An arginine projects from a helix in the middle of this site on the target, an aminopeptidase, offering both a positive charge and a long stalk for other side chains to rest against. Around it lie acidic residues, further arginines and a small nonpolar patch. The binder is a nanobody of 116 residues, and both chains are numbered sequentially, without an antibody numbering scheme. All structures here are models, so every effect on binding is a prediction rather than a measurement.

Target sequence: MGDGRLDEGGAGGPAGDDDGAPDEGEVLDRIESVRLTPSEHQRVKDLVNGERMDRIRGHERRYLVVGAGGETGAGTRRDVVADLLDARTDPPAVAVRLEDFGLTPEEIRLWTRVFDVLCGRATHVVAVIEDFDGGYVWELGLLFAPSYREKLWVLKRRYPDGETERERFENGMAASHVELLLTGDRVREWVDADELRDAVDEIP

Starting nanobody: QLQLVESGGGLVQAGGSMRLSCAASGTLDIVYMGWHRQAPGKQRELVAKIWEDLPIYDDSVKGRFTISRDNTKNTVYLQMNSLKVEDTAVYYCAAKVGDLDPETYWGQGTQVTVSS

Co-folded model of the target and the binder:
Amino acid sequence: MGDGRLDEGGAGGPAGDDDGAPDEGEVLDRIESVRLTPSEHQRVKDLVNGERMDRIRGHERRYLVVGAGGETGAGTRRDVVADLLDARTDPPAVAVRLEDFGLTPEEIRLWTRVFDVLCGRATHVVAVIEDFDGGYVWELGLLFAPSYREKLWVLKRRYPDGETERERFENGMAASHVELLLTGDRVREWVDADELRDAVDEIP
Amino acid sequence: QLQLVESGGGLVQAGGSMRLSCAASGTLDIVYMGWHRQAPGKQRELVAKIWEDLPIYDDSVKGRFTISRDNTKNTVYLQMNSLKVEDTAVYYCAAKVGDLDPETYWGQGTQVTVSS
Repeated sequence: MGDGRLDEGGAGGPAGDDDGAPDEGEVLDRIESVRLTPSEHQRVKDLVNGERMDRIRGHERRYLVVGAGGETGAGTRRDVVADLLDARTDPPAVAVRLEDFGLTPEEIRLWTRVFDVLCGRATHVVAVIEDFDGGYVWELGLLFAPSYREKLWVLKRRYPDGETERERFENGMAASHVELLLTGDRVREWVDADELRDAVDEIP
Repeated sequence: QLQLVESGGGLVQAGGSMRLSCAASGTLDIVYMGWHRQAPGKQRELVAKIWEDLPIYDDSVKGRFTISRDNTKNTVYLQMNSLKVEDTAVYYCAAKVGDLDPETYWGQGTQVTVSS
């Protein structure tokens, strides 16, 4: 099962942007307002300099795959996307998920920081979206940063039954905040395995 | 109710091959099927799973194991090649029904023993 919400680690400082999305410097300043203990700082430093981060640096195509986790249907489909991307060879690719870095639920304060590092090091961020009711919604909120949106590809599940579509995507305040991610030209819809495979194939 | 019946398993020498199968009884819409394994003293871990025709493998078995699914019979197969002693475990069939139902259905398990 997924670990639930990560809302405690997502609070940032006041926004200072007056002409649109904040620049990278403003985003980093807001993230830096989160106070970490010395041991938490060392933990992030160890992860950033560890073998898994080094493996990512060794590949020309570096995919961060965002979506439902755990042993769910949506989590399985997110994992299928990661596996398809990871298998690419010309040029070599790697795909990772936030949970690949072994943070525990008790380390929730570190998840946002590690996610930010991964977004910075990835060449592509791939969001597999089946609803707006999952624990990964906070990650989608962070992808509004202009530098991360430039890397973003969205693979959105479509439900031909309109009632089901409403149930999955009309999630109150979360839905209204992240719907803008679905308006770009890097959005691909899918209903089944064939269409998901085709959508993945369109990601460079 | 969904019941999963594994078959296959047994004793095999290192380097050998074995095929496991698991049949799901019932007409439920199964989202995915797969295999987990549990070695003595270890936690149960994913080996492979398959959604429709798209498989996922644990890194320890990539290139050696192949999962496949016969959708007409709700049956999943695990072809295990180049077996190693560390593949010795009880192998459990798993199935997930419905995206909104968090429950995973498990088989009774079948022993696979790889001797040197």

At the start, the binder's CDR2 loop lies across the target's T76, R77, V80 and A193. CDR1 meets the target around E71, and CDR3 reaches toward its R77 and R157. Each trial is made from the best design so far and compared with it.

## Trial 1: D99S

With D99S in CDR3, predicted affinity decreases sharply. The aspartate forms salt bridges with the target's R77 and R157, although it also sits near the target's negative E130. Serine is shorter and neutral, and the variant has no reliable modelled placement. The attraction to the arginines probably outweighs any repulsion from the glutamate, and D99 stays.

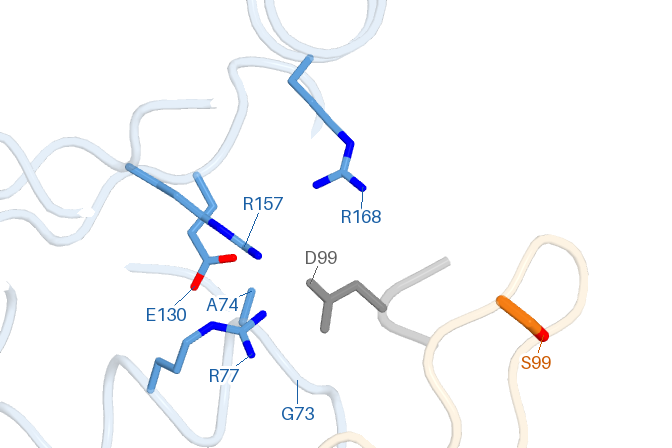
D99S laid onto the earlier pose, with the old side chain gray, the new one orange and target residues, including R77, E130 and R157, blue. These views use one predicted model apiece and draw its polar contacts as dashes; the discussion ignores those that don't recur across predictions.

## Trial 2: Y32R

Y32R, in CDR1, gives a far poorer predicted binder. Tyrosine hydrogen-bonds to the side chain and backbone of the target's E71 and rests against G73 and T76. Arginine could in principle pair with E71, but no convincing complex emerges. A flexible, charged chain may be a poor substitute for the ring's packing surface.

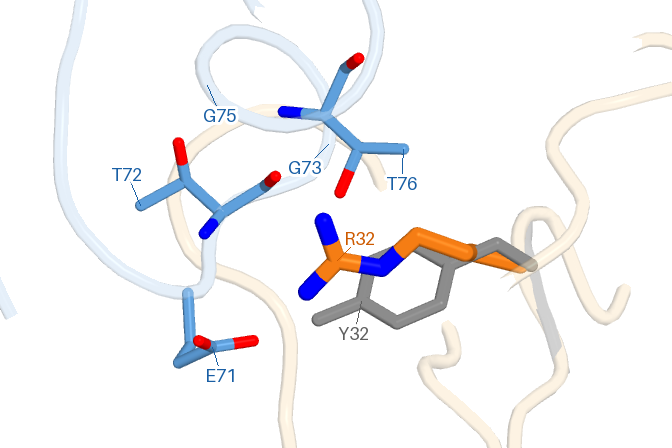
Y32R laid onto the earlier pose, beside the target's E71, G73 and T76.

## Trial 3: P55L

After the CDR2 swap P55L, the nanobody is predicted to bind much more weakly. Proline only grazes the target's D83, and the leucine variant cannot be placed with confidence. So slight a contact does not explain the loss, though the loop may struggle to accommodate a bulkier side chain.

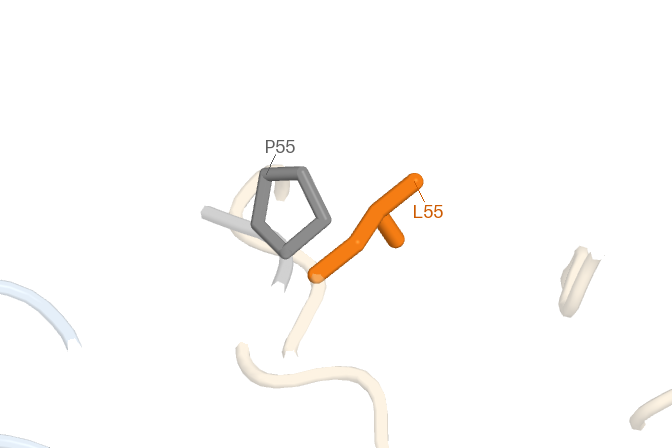
P55L, with no target residue near enough to be drawn.

## Trial 4: Y32D

Predicted affinity decreases steeply with Y32D. The swap removes the ring that lies on the target's G73 and T76, and leaves the binding geometry uncertain. It would also put a negative charge near the target's E71, plausibly turning a hydrogen-bond partner into a source of repulsion.

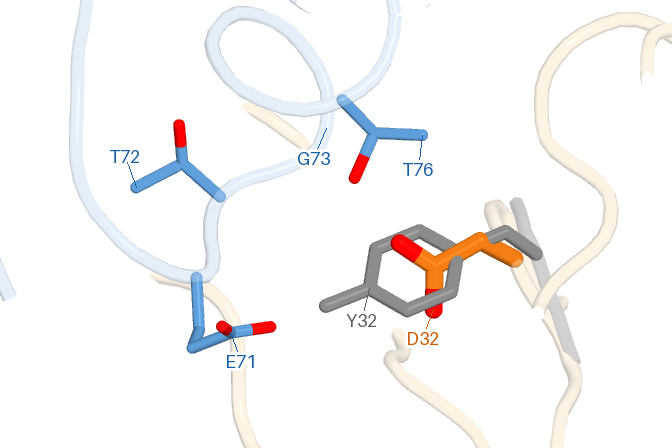
Y32D superimposed on the earlier pose, near the target's E71, G73 and T76.

## Trial 5: E52Y

E52Y in CDR2 makes a much poorer predicted binder. Glutamate lies against the target's A193 and hydrogen-bonds to its backbone, whereas the tyrosine variant finds no dependable fit. A rigid ring may be unable to reproduce that close approach to the backbone.

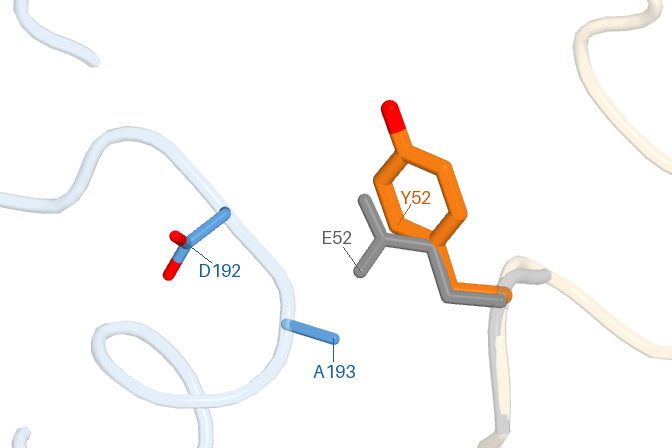
E52Y laid onto the earlier pose, next to the target's D192 and A193.

## Trial 6: E103L

The CDR3 swap E103L leaves predicted affinity about the same. Neither side chain keeps a lasting contact with the target, which probably explains why trading charge for hydrocarbon matters so little. The swap is not carried forward.

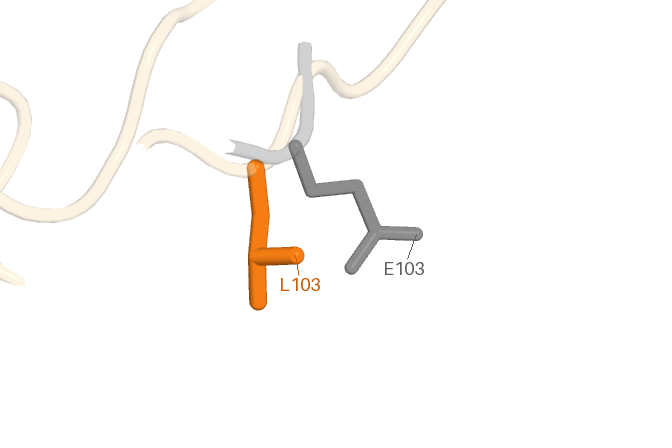
E103L, with no target residue close enough to show.

## Trial 7: V31N

With V31N in CDR1, the design is predicted to bind far more weakly. Valine just brushes the target's G73 and R77, and the asparagine variant has no well-defined position on the target. These light contacts do not account for the result; valine may help to hold the loop in shape.

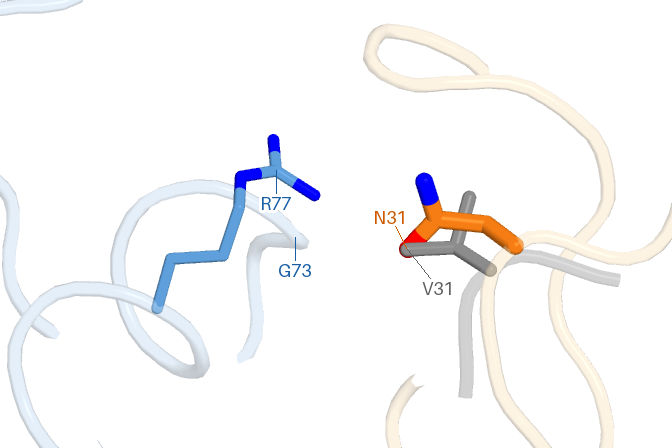
V31N beside the target's G73 and R77.

## Trial 8: Y32S

Y32S brings a large decrease in predicted affinity. Serine keeps a hydroxyl group, but is probably too short to reach the target's E71 as tyrosine does, and offers little nonpolar surface to T76. No trustworthy pose results, even though this swap adds no charge.

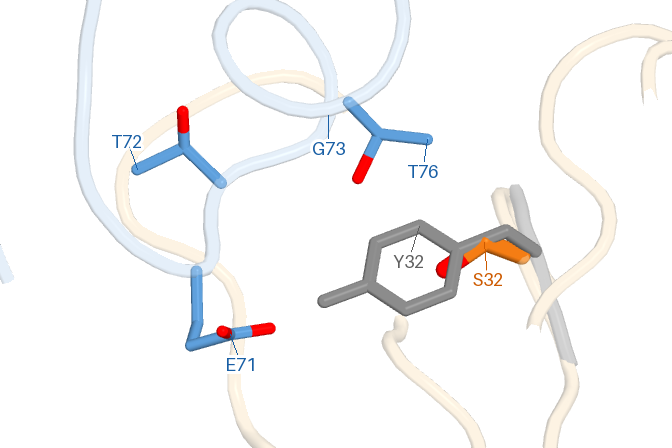
Y32S overlaid on the earlier pose, with the target's E71, G73 and T76.

## Trial 9: W51D

The CDR2 variant W51D is a far poorer predicted binder. Tryptophan spreads across the target's R77, W190, D192, A193 and L196. Aspartate would leave most of that surface uncovered and bring like charge toward D192, which may be why the modelled complex becomes unreliable. The starting nanobody remains the best design so far.

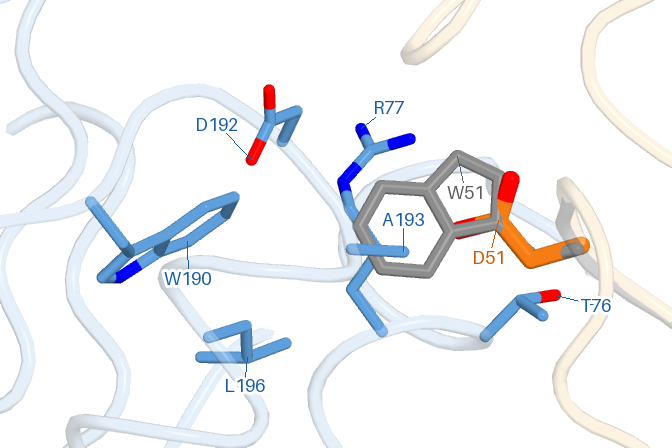
W51D laid onto the earlier pose, among the target's R77, W190, D192, A193 and L196.

## Trial 10: Y32V

With Y32V, predicted affinity increases. Valine gives up tyrosine's hydrogen bonds to the target's E71 and touches T76 only lightly, but CDR3 gains contacts. The binder's K96 forms a salt bridge with E71, its D99 adds a backbone hydrogen bond to R77, and its P102 settles against G73.

Removing the ring may let CDR3 approach more closely. Small size cannot be enough, given the results with serine and aspartate, so the position seems to favor an uncharged side chain with some nonpolar surface. Y32V is carried forward.

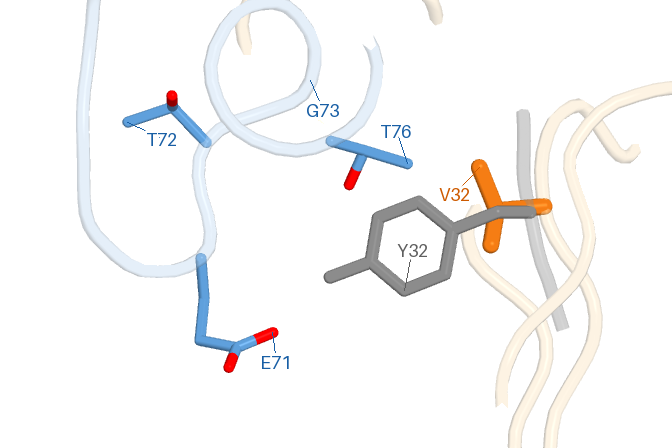
Y32V with the target's E71, T72, G73 and T76.

## Trial 11: W51Q

Adding W51Q yields a design predicted to bind much more weakly. In the best design so far, tryptophan rests on the target's R77, D192, A193 and L196, while with glutamine the docking is uncertain. Glutamine is neutral, which suggests that losing the broad ring is costly even without charge repulsion.

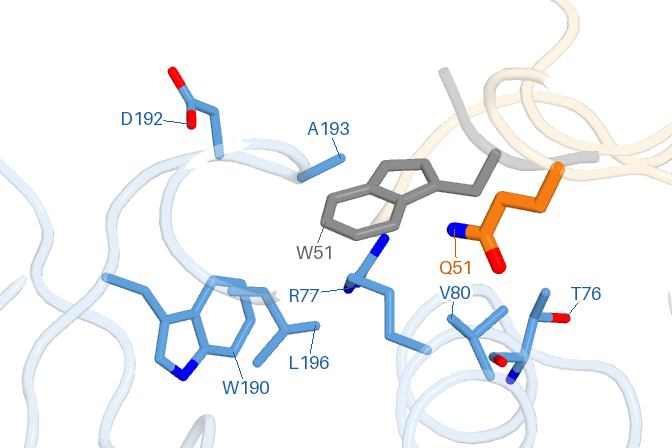
W51Q among the target's R77, W190, D192, A193 and L196.

## Trial 12: P55S

Predicted affinity is essentially unchanged by P55S. Serine skims the target's D83 as proline does, while the binder's neighboring I56 loses its contact with T76. Proline's ring therefore seems dispensable, and leucine's bulk or greasiness is the likelier problem in trial 3. The design keeps P55.

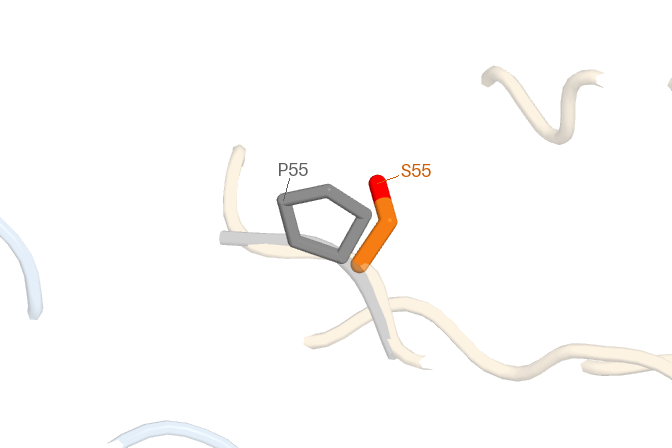
P55S, with no target residue within drawing distance.

## Trial 13: W51Y

W51Y greatly decreases predicted affinity. Tyrosine is aromatic, yet this variant also lacks a credible bound arrangement. Its single ring probably cannot span the surface from the target's R77 to A193 and L196 as tryptophan's fused rings do, and W51 stays.

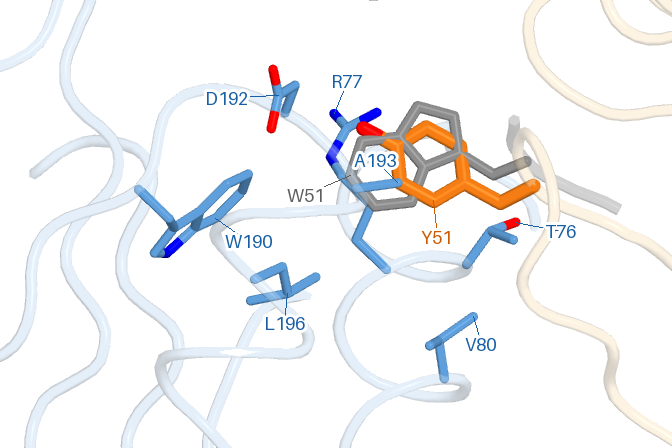
W51Y facing the target's R77, W190, A193 and L196.

## Trial 14: I56V

I56V in CDR2 gives a better predicted binder. Isoleucine lies against the target's T76, D79 and V80, and valine, one carbon smaller, keeps D79 and V80. Meanwhile the binder's K49 comes to rest on D79, and the backbone of its Y57 hydrogen-bonds to the target's D83. The shorter side chain may let the loop sit closer along this helix. I56V joins Y32V in the best design so far.

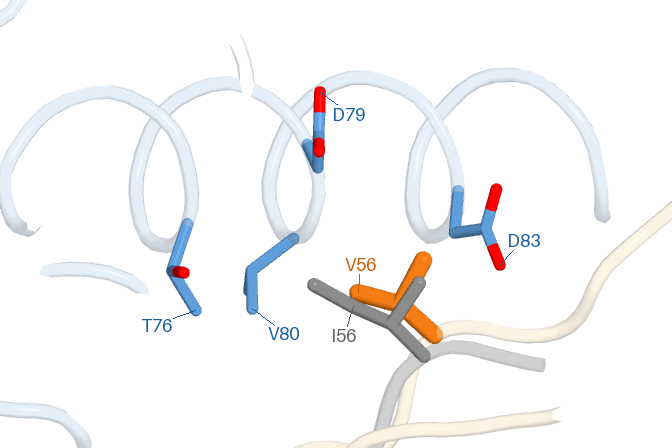
I56V alongside the target's T76, D79, V80 and D83.

## Trial 15: V56H and L100D

With V56H in CDR2 and L100D in CDR3 together, the nanobody is predicted to bind more tightly. Where valine leans on the target's D79 and V80, histidine lies against D79 and D83, hydrogen-bonding to the backbone of the former and the side chain of the latter. At binder position 100, leucine's packing against the target's Y159 and R168 gives way to a salt bridge from aspartate to R168.

Elsewhere, the binder's W51 regains contact with W190, and its E52 recovers the hydrogen bond to the backbone of A193. Both swaps put polar groups beside charged target residues, a plausible source of the gain, but their contributions cannot be separated. Both are carried forward.

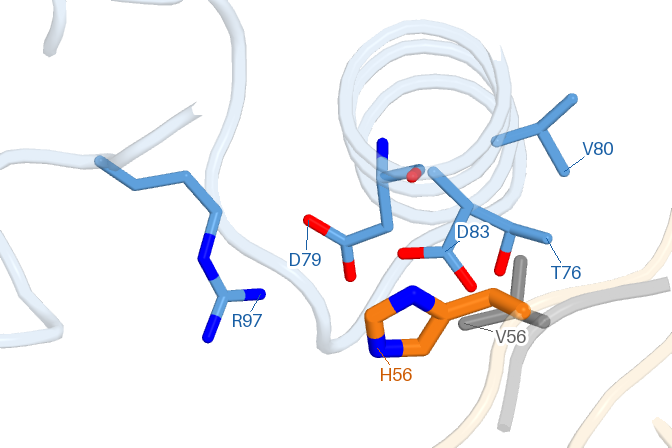
V56H near the target's D79, V80, D83 and R97.

## Trial 16: D99E

D99E makes little difference to predicted affinity. Glutamate keeps the salt bridge to the target's R77 and stays near E130, loses the bridge to R157, and adds a hydrogen bond between its backbone and that of G73. The binder's K96 pairs with E71 and its P102 meets T72, while its W51 loses contact with W190. These changes appear to cancel. Set beside D99S, this suggests that charge matters more here than length, and D99 is retained.

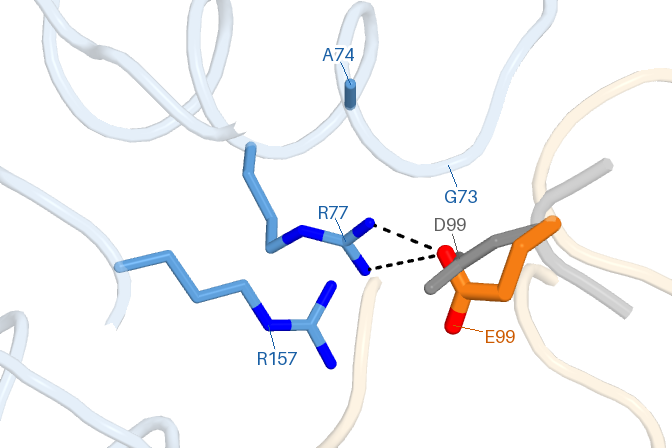
D99E beside the target's G73, A74, R77 and R157.

## The resulting design

The best design overall comes from trial 15. It carries Y32V, I56H and L100D relative to the start, and is predicted to bind far more tightly, with a confidently modelled interface.

Final nanobody: QLQLVESGGGLVQAGGSMRLSCAASGTLDIVVMGWHRQAPGKQRELVAKIWEDLPHYDDSVKGRFTISRDNTKNTVYLQMNSLKVEDTAVYYCAAKVGDDDPETYWGQGTQVTVSS

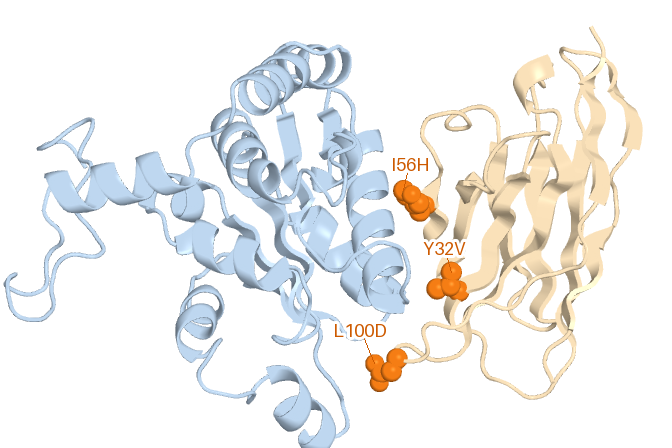
The whole final complex, with the target pale blue, the binder pale orange and the side chains that differ from the start as orange spheres.

## What this target wants

The predictions favor a tryptophan at binder position 51, covering the target's R77 and the patch around W190, A193 and L196. Beside it, the binder's E52 holds the backbone of A193, and its L54 covers V80 and A193. At position 32, they favor a compact nonpolar valine against the target's T76.

Around this center, the models favor complementary polar groups. An acid at binder position 99 pairs with R77, and the binder's D53 pairs with R197. Histidine at 56 and aspartate at 100, tested only together, meet the target's D79 and D83 and its R168, respectively. The binder's K49 and framework K62 supply positive charge to the acidic helix face formed by D79, D83 and D86.

The predictions argue against shrinking the binder's W51, removing the charge at 99, or placing a charged or small polar residue at 32. They also disfavor asparagine at 31, tyrosine at 52 and leucine at 55, so even positions with little direct contact call for care.